# Nanobody mutants against a phage HNH endonuclease

The target is an HNH endonuclease from Caudoviricetes, possibly a single domain of it: MTFNIIEFSNYEVTKGGIVYNRYHKPIRRKWVGNNIYTKIYDSDKKARTVRVDKLVYQTYVQNPPYNYELEHIDGNQANCKLENLKYISPKNKVK

The starting nanobody, numbered sequentially rather than by an antibody scheme: QVQLQESGGGVVGPGGSLRLACAFSGRTSSIDSMAWFRQTPGEERDFVAAIYFEDGDTSYGDFVEGRFTITRDNAKNTVNLQMNFLKPEDTADYYCAALVEESDGSLSRYWGQGTQVTVSS

In silico complex, binder last:
């Protein structure tokens, strides 16, 4: 099942982390350090390199927190499945 | 399930060259991309290079500065890292990694066992 990404209406992302363009073609997921990123274009046609885990989370979680981090439950940062993502409030971090 | 085995590590003088190989087997049709990382004791693994199986595109960590080249050998099912102009700071354990696309579209990362590269000054 796919849903449109709110800020990037020409794109869809699955709960497993596949990102599709408007022609339903998968977009490459790229290594950036230990996280998986993709390059998409916003409504102003500006290229944005964005974390796939954040795309999955903000697409499928209603009213996501304004500012948050994600923990990968299995410890594998490449695994961007929605069920593997747990938000961490930045206000709960030790200063 | 993907199995990864690195080889080609060793000891070399500054300015020397080594060629690392990562043999991959198992569910190879599901491999999205492969990469090399390196690690020194007590530190996190640093990204070195990646190659994407769809189109052969590559990327490199900034410290590589054009000295390393990642390639894929389809006949041997290996991904290779040619390392030239080696410096003492390149001394590390080098790990091969693969991203495998699962049936639900998620990615699983698999690691090899590592191969030691030592550049003695």
């Amino acid at each position: 099942m796919t849903f449109n990404i709110i800020e990037f209406s020409n794109y869809e992302v699955t709960k497993g982390g596949i990102v599709y363009n408007r022609y339903h073609k998968p977009i490459r997921r790229k290594w950036v350090g230990n996280n998986i990123y993709t390059k998409i274009y916003d409504s102003d046609k500006k290229a944005r390199t964005v974390r796939v885990d954040k795309l999955v989370y903000q697409t499928y979680v209603q009213n996501p927190p304004y500012n948050y981090e994600l923990e990968h439950i299995d410890g594998n940062q490449a695994n961007c499945k929605l069920e593997n993502l747990k938000y961490i409030s930045p206000k709960n971090k030790v200063k | 399930q993907v199995q990864l085995q690195e080889s080609g590590g060793g000891v070399v003088g500054p300015g020397g060259s080594l060629r690392l190989a990562c043999a991959f087997s198992g569910r190879t049709s599901s491999i999205d991309s492969m990469a090399w990382f390196r690690q020194t004791p007590g530190e996190e693994r640093d990204f070195v290079a990646a190659i994407y199986f769809e189109d052969g595109d590559t990327s490199y960590g900034d410290f590589v500065e054009g000295r390393f080249t990642i390639t894929r050998d389809n006949a041997k099912n290996t991904v290779n890292l040619q390392m030239n102009f080696l410096k003492p700071e390149d001394t590390a354990d080098y790990y091969c990694a693969a991203l495998v696309e699962e049936s639900d579209g998620s990615l699983s990362r698999y690691w090899g066992q590592g191969t030691q590269v030592t550049v003695s000054s």

All structures here are computed, and every statement about binding is a prediction from a modeled interface, not a measurement.

1. What does L107A, in CDR3, do to the starting design? The mutant is predicted to bind far worse. In the template, the best design so far, Leu107 rests against the target's Arg29 and Ile36. Alanine leaves only a methyl group, probably too little to cover that surface, though the mutant has no reliable modeled pose in which to check. Leucine stays.

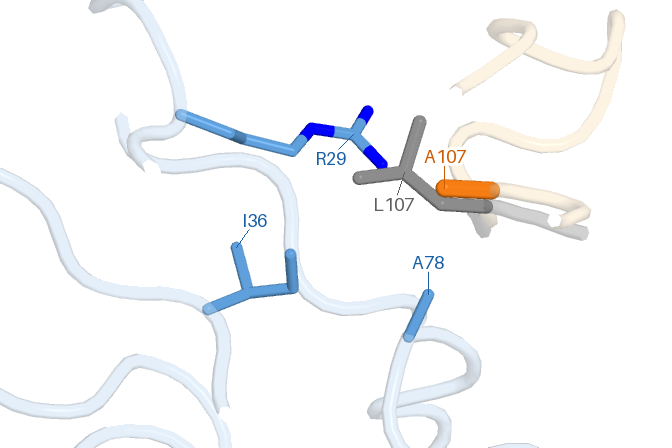
L107A beside target Arg29, Ile36 and Ala78, with the old side chain in gray, the new one in orange and the target's residues in blue. Each close-up shows one of several predicted models, with close polar atoms joined by dashes; only those that persist from model to model count as bonds in the text.

2. How does Y52I fare in CDR2? Predicted binding is much weaker. Tyr52 lies against the target's Arg28, Lys30 and Trp31 and hydrogen bonds to the Trp31 backbone. Isoleucine has neither a broad ring nor a hydroxyl, which may explain the loss, but the model cannot place this mutant with confidence. The template is unchanged.

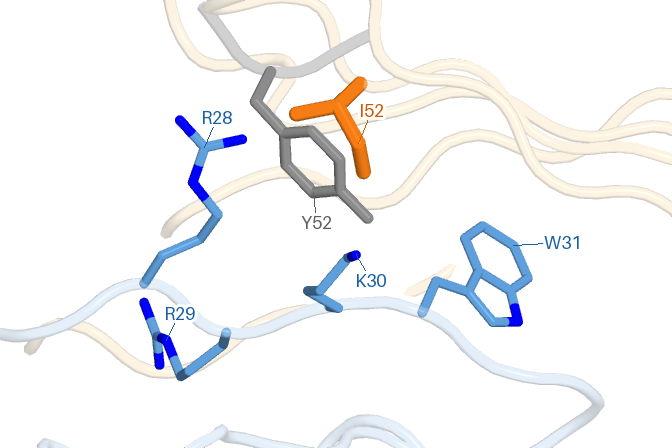
Y52I with target Arg28, Arg29, Lys30 and Trp31.

3. What about L107Q? This mutant is predicted to bind far more weakly, and its pose is uncertain. Glutamine is close to leucine in size but ends in a polar amide. Taken with the alanine result, this suggests that the surface formed by the target's Ile36 and the hydrocarbon stem of Arg29 needs both bulk and nonpolar character. Leu107 is retained.

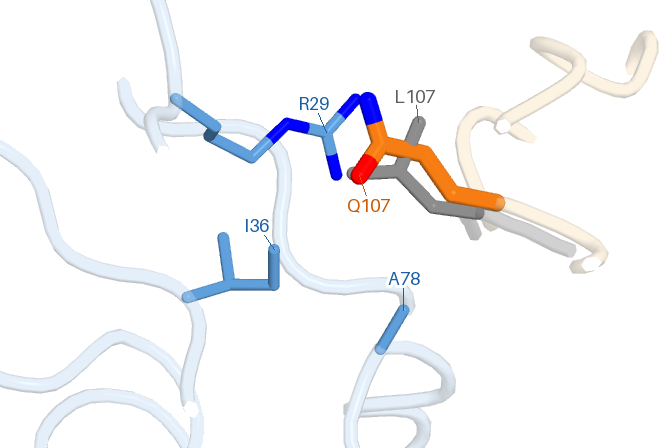
L107Q with target Arg29, Ile36 and Ala78.

4. What happens with G105D, in CDR3? The mutant is predicted to bind better. Gly105 offers only a backbone hydrogen bond to the target's Arg29. Aspartate keeps it, adds a hydrogen bond to Thr14 and touches Gly16 and Ile18, so the gain plausibly comes from putting a side chain where there was none. Elsewhere, the binder's Phe47, Leu99 and Leu107 gain contacts, while its Ser33, Ala35 and Ala50 lose theirs with the target's Trp31. This mutant becomes the template.

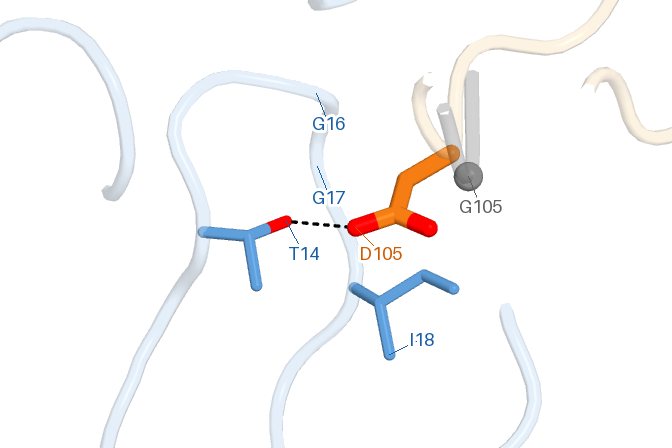
G105D with target Thr14, Gly16, Gly17 and Ile18.

5. How does E101Y, also in CDR3, compare with the new template? It is predicted to be strongly deleterious. Glu101 forms a salt bridge with the target's Arg29, and tyrosine replaces that negative charge with a bulky neutral ring. Losing the charge pair is a likely cause, although no dependable pose emerges to confirm it. The change is dropped.

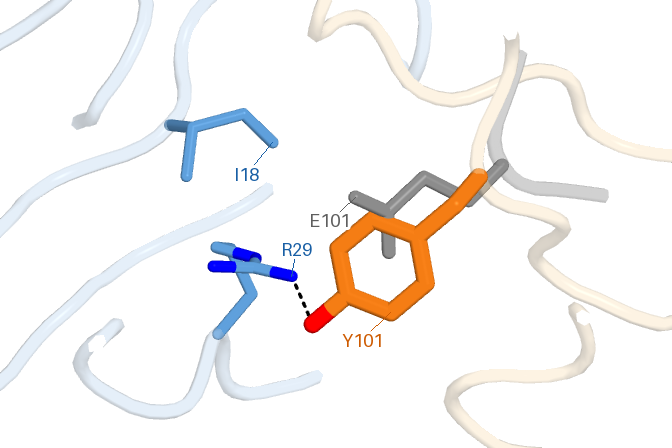
E101Y with target Ile18 and Arg29.

6. What is the effect of R109S, late in CDR3? Predicted binding is stronger. In the template, Arg109 hydrogen bonds to the target's Gly75 backbone and to Asn76, which it also leans against. Serine keeps only a hydrogen bond to Asn76, and the pose shifts. The binder's Asp32 gains a salt bridge with target Arg29, and Ser33 and Ala35 return to target Trp31, while a few contacts go, including the salt bridge from Asp104 to target Lys81. Removing a long, positive side chain may let the nanobody settle better on this basic surface. The template now carries G105D/R109S.

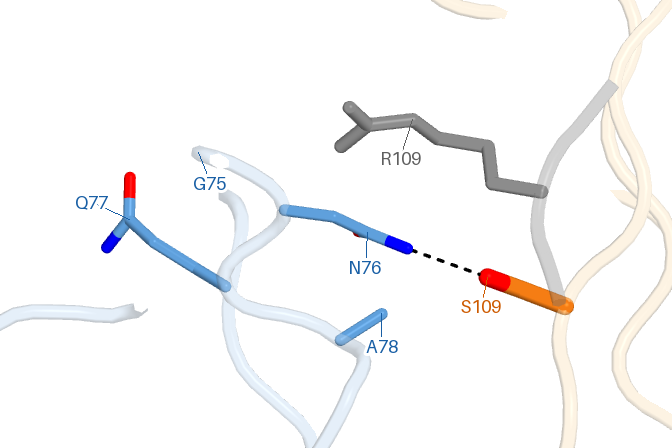
R109S with target Gly75, Asn76, Gln77 and Ala78.

7. Next door, what does S108D do? It is predicted to be neutral. Ser108 hydrogen bonds to the target's Lys81, and aspartate turns this into a salt bridge. However, the binder's Leu107 loses its backbone hydrogen bond to the same lysine, and Ser106 leaves target Gly16. The gains and losses may simply cancel, so the template keeps serine.

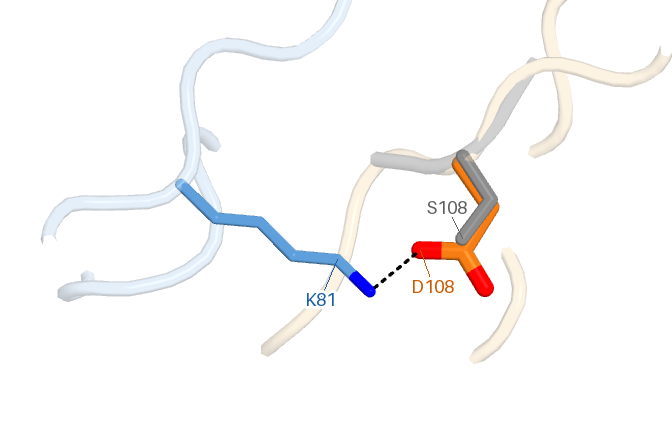
S108D with target Lys81.

8. How does L99D, near the start of CDR3, turn out? The mutant is predicted to bind much worse. Leu99 nestles among the target's Arg29, Trp31 and Ile36. Even with an arginine nearby, this is largely a nonpolar site, and a carboxylate would probably give up its surrounding water for little return. That is an inference from the template, since the mutant's own pose is unreliable. Leu99 stays.

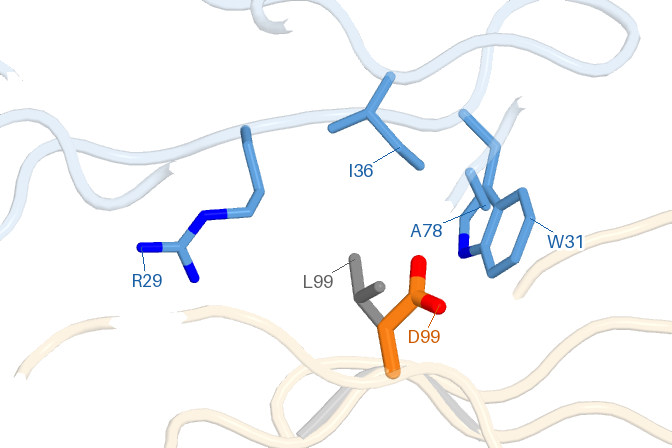
L99D, laid onto the earlier design's pose, with target Arg29, Trp31, Ile36 and Ala78.

9. What comes of S106D, in CDR3? Predicted binding is about the same. Ser106 touches the target's Gly16, whereas aspartate lies against Lys81 without forming a salt bridge. The loop trades other contacts too: the binder's Asp105 gives up target Thr14 and its hydrogen bond to Tyr20, but gains a backbone link to Gly16, and Asp104 bonds to Tyr20 instead. With no net benefit, the change is not kept.

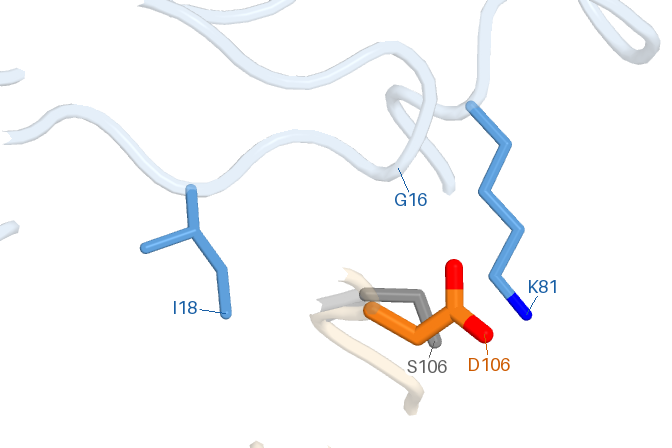
S106D with target Gly16, Ile18 and Lys81.

10. What does Y52I do in the G105D/R109S template? It is predicted to bind worse. Here Tyr52 covers the target's Lys30 and Trp31 and hydrogen bonds to the Trp31 backbone, while isoleucine reaches only Lys30. The binder's Ser59 takes over the backbone bond, but Ser33 loses its own bond to Trp31. The weaker hold on that tryptophan probably accounts for the result, and tyrosine remains.

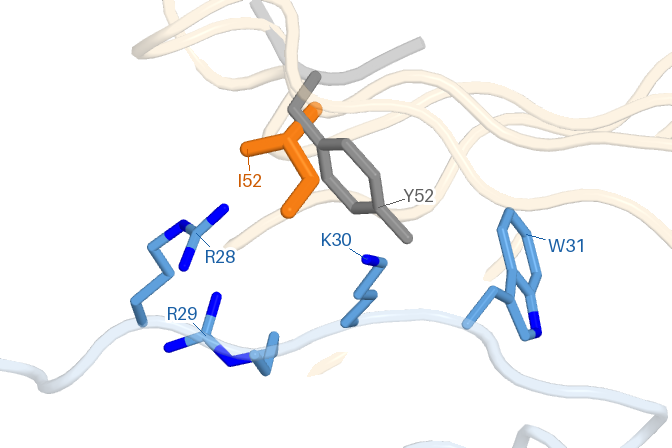
Y52I in the later template, with target Arg28, Arg29, Lys30 and Trp31.

11. And S30N, in CDR1? The change is predicted to be neutral. Neither serine nor asparagine makes a lasting contact with the target from this position, so swapping one small polar residue for another has little to act on. The template stays as it is.

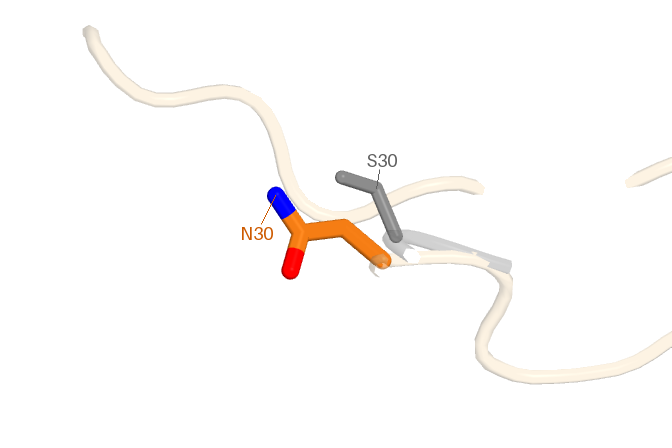
S30N, with no target residue close enough to be drawn.

12. How does E101D perform? Predicted binding is essentially unchanged. Glu101 pairs with the target's Arg29 and also lies along Ile18, Pro26 and Arg29 itself. Aspartate, one carbon shorter, gives up that packing but preserves the salt bridge. Set beside E101Y, this suggests that the negative charge matters more than the length of the side chain. Glutamate is carried on.

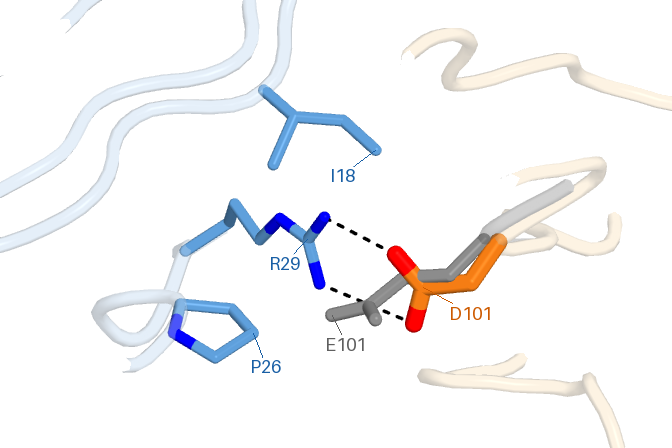
E101D with target Ile18, Pro26 and Arg29.

13. What follows from S109Y? The mutant is predicted to bind far more weakly. Tyrosine exchanges serine's hydrogen bond to the target's Asn76 for contact with Trp31, Asn76 and Ala78, and the binder's Leu107 loses its backbone bond to target Lys81. The contacts alone do not explain so large a drop. Since serine also outperforms arginine here in the predictions, the position may be poorly suited to bulk. Ser109 is kept.

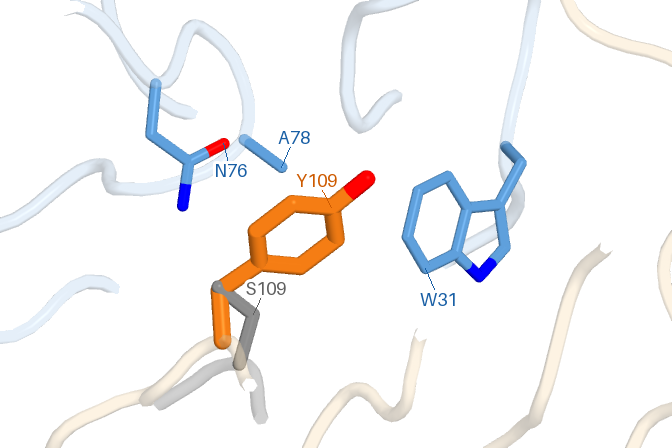
S109Y with target Trp31, Asn76 and Ala78.

14. How does the template respond to Y52M? Predicted binding is weaker. Methionine touches the target's Lys30 and Trp31, as tyrosine does, but the hydrogen bond to the Trp31 backbone is gone. Binder Ser59 again supplies one while Ser33 loses its bond, and the framework residues Phe37 and Arg45 part from target Asn34. Nonpolar contact alone does not seem to replace tyrosine's ring and hydroxyl, so the change is set aside.

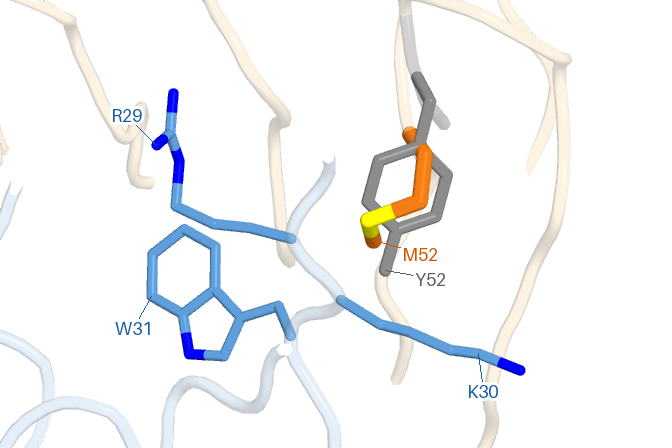
Y52M with target Arg29, Lys30 and Trp31.

15. What does S106I bring? Predicted binding stays roughly level. Where serine sits against the target's Gly16, isoleucine only grazes Gly16, Ile18 and Lys81, and neighboring CDR3 residues reshuffle their contacts. Serine, aspartate and isoleucine all give similar results, which suggests that this side chain contributes little. The template retains serine.

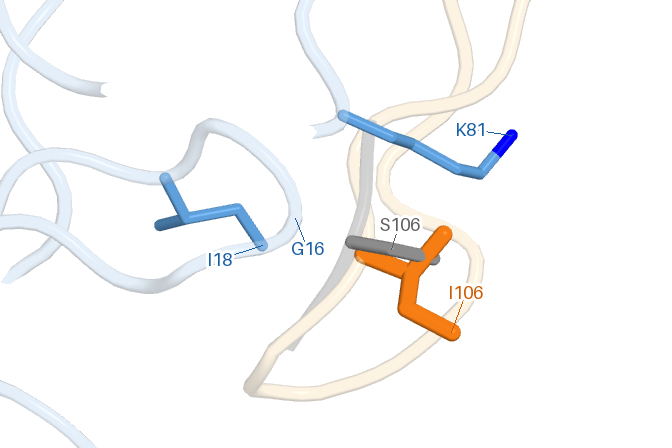
S106I with target Gly16, Ile18 and Lys81.

16. What is the result of S33V, in CDR1? It is predicted to be deleterious. Ser33 hydrogen bonds to the target's Trp31, while valine has no hydroxyl and only brushes it. The binder's Phe47, Ala50 and Tyr52 also stop packing against that tryptophan, although Ala97 and Trp111 start to. A small polar residue here appears to help seat the ring, and serine stays.

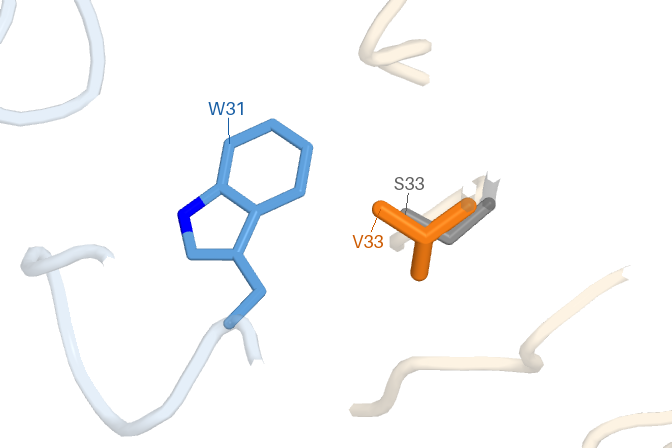
S33V with target Trp31.

17. How does Y52T compare? This mutant is predicted to bind more weakly. Threonine has a hydroxyl but is much shorter than tyrosine. It loses the target's Lys30 and Trp31 and makes only glancing contact with Arg29. Binder Ser59 once more bonds to the Trp31 backbone, while Ser33 and Phe47 lose their contacts with that residue. A hydroxyl without the ring's reach seems insufficient, so Tyr52 is retained.

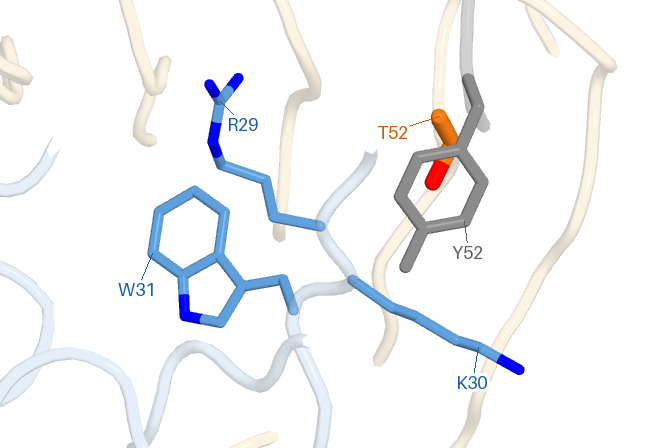
Y52T with target Arg29, Lys30 and Trp31.

18. What happens with D32Y, in CDR1? Predicted binding is far weaker. Asp32 sits against the target's Arg29 and forms a salt bridge with it. Tyrosine touches both Arg28 and Arg29 and hydrogen bonds to the Arg29 backbone, but cannot pair with the charge. The binder's Leu99 also loses Arg29, and Ser33 its bond to target Trp31. As at position 101, a ring appears to be a poor substitute for an acid beside this arginine. Aspartate remains.

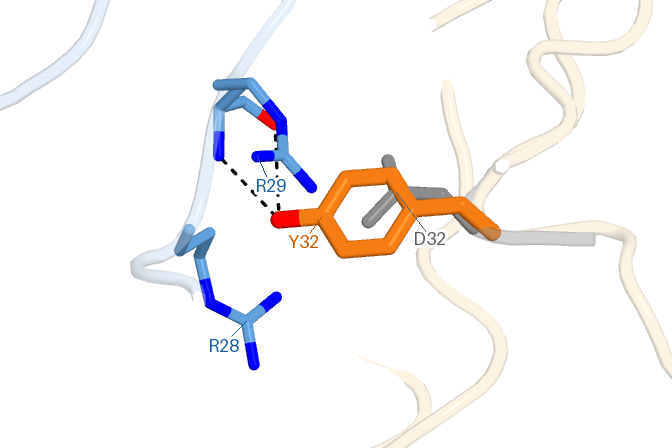
D32Y with target Arg28 and Arg29.

19. What does L107N do? It is predicted to be highly deleterious. In the current template, Leu107 lies against the target's Ile18 and Arg29, and its backbone hydrogen bonds to Gly16 and Lys81. Asparagine loses all of this, keeping just a faint touch on Lys81. Farther away, the binder's Asp57 loses its salt bridge with target Lys30. Together with alanine and glutamine, this points to a sizable nonpolar side chain holding the loop in place. The change is not adopted.

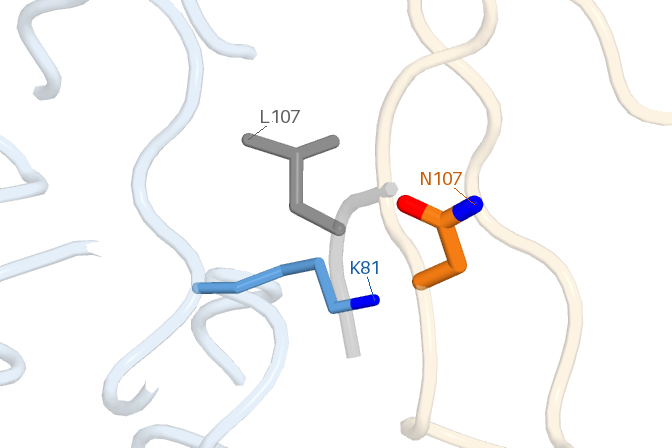
L107N with target Lys81, the old binder laid onto the new pose.

The best design overall is G105D/R109S, which has a confidently modeled interface and is predicted to bind far more tightly than the starting nanobody: QVQLQESGGGVVGPGGSLRLACAFSGRTSSIDSMAWFRQTPGEERDFVAAIYFEDGDTSYGDFVEGRFTITRDNAKNTVNLQMNFLKPEDTADYYCAALVEESDDSLSSYWGQGTQVTVSS

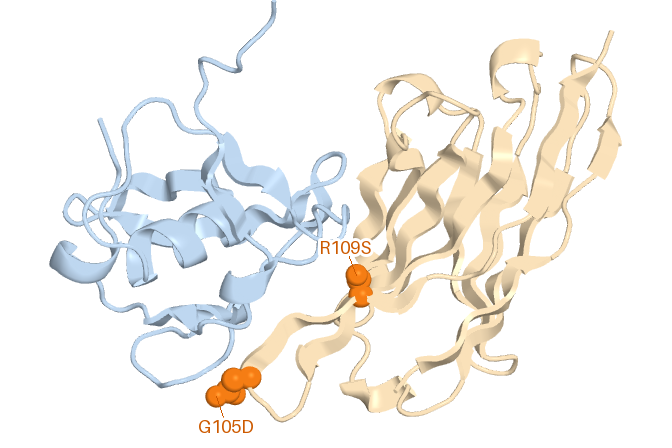
The whole final complex, with the target in pale blue, the binder in pale orange and the side chains that differ from the start as orange spheres.

What does this target want from a binder? The predictions favor a close fit around its Trp31 and Arg29. Trp31 is surrounded by the binder's Ala35, Phe37, Phe47, Ala50 and Leu99, with hydrogen bonds from Ser33 and Tyr52. A small hydroxyl side chain is preferred at 33, and at 52 tyrosine does better than isoleucine, methionine or threonine. Arg29 calls for acids at binder positions 32 and 101, with either glutamate or aspartate serving at 101, and for nonpolar leucines at 99 and 107. The binder's Asp55 and Asp57 pair with target Arg28 and Lys30, though neither is varied here.

In the rest of CDR3, the predictions favor aspartate over glycine at 105, reaching the target's Thr14 and Tyr20, and a small polar serine at 109, beside its Asn76. Binder positions 30, 106 and 108 tolerate the changes tried, but extra negative charge at 106 or 108 brings no predicted gain. The things to avoid are shrinking Leu107, putting polar or charged groups in place of either leucine, trading the acids around Arg29 for aromatic rings, and adding bulk at 109.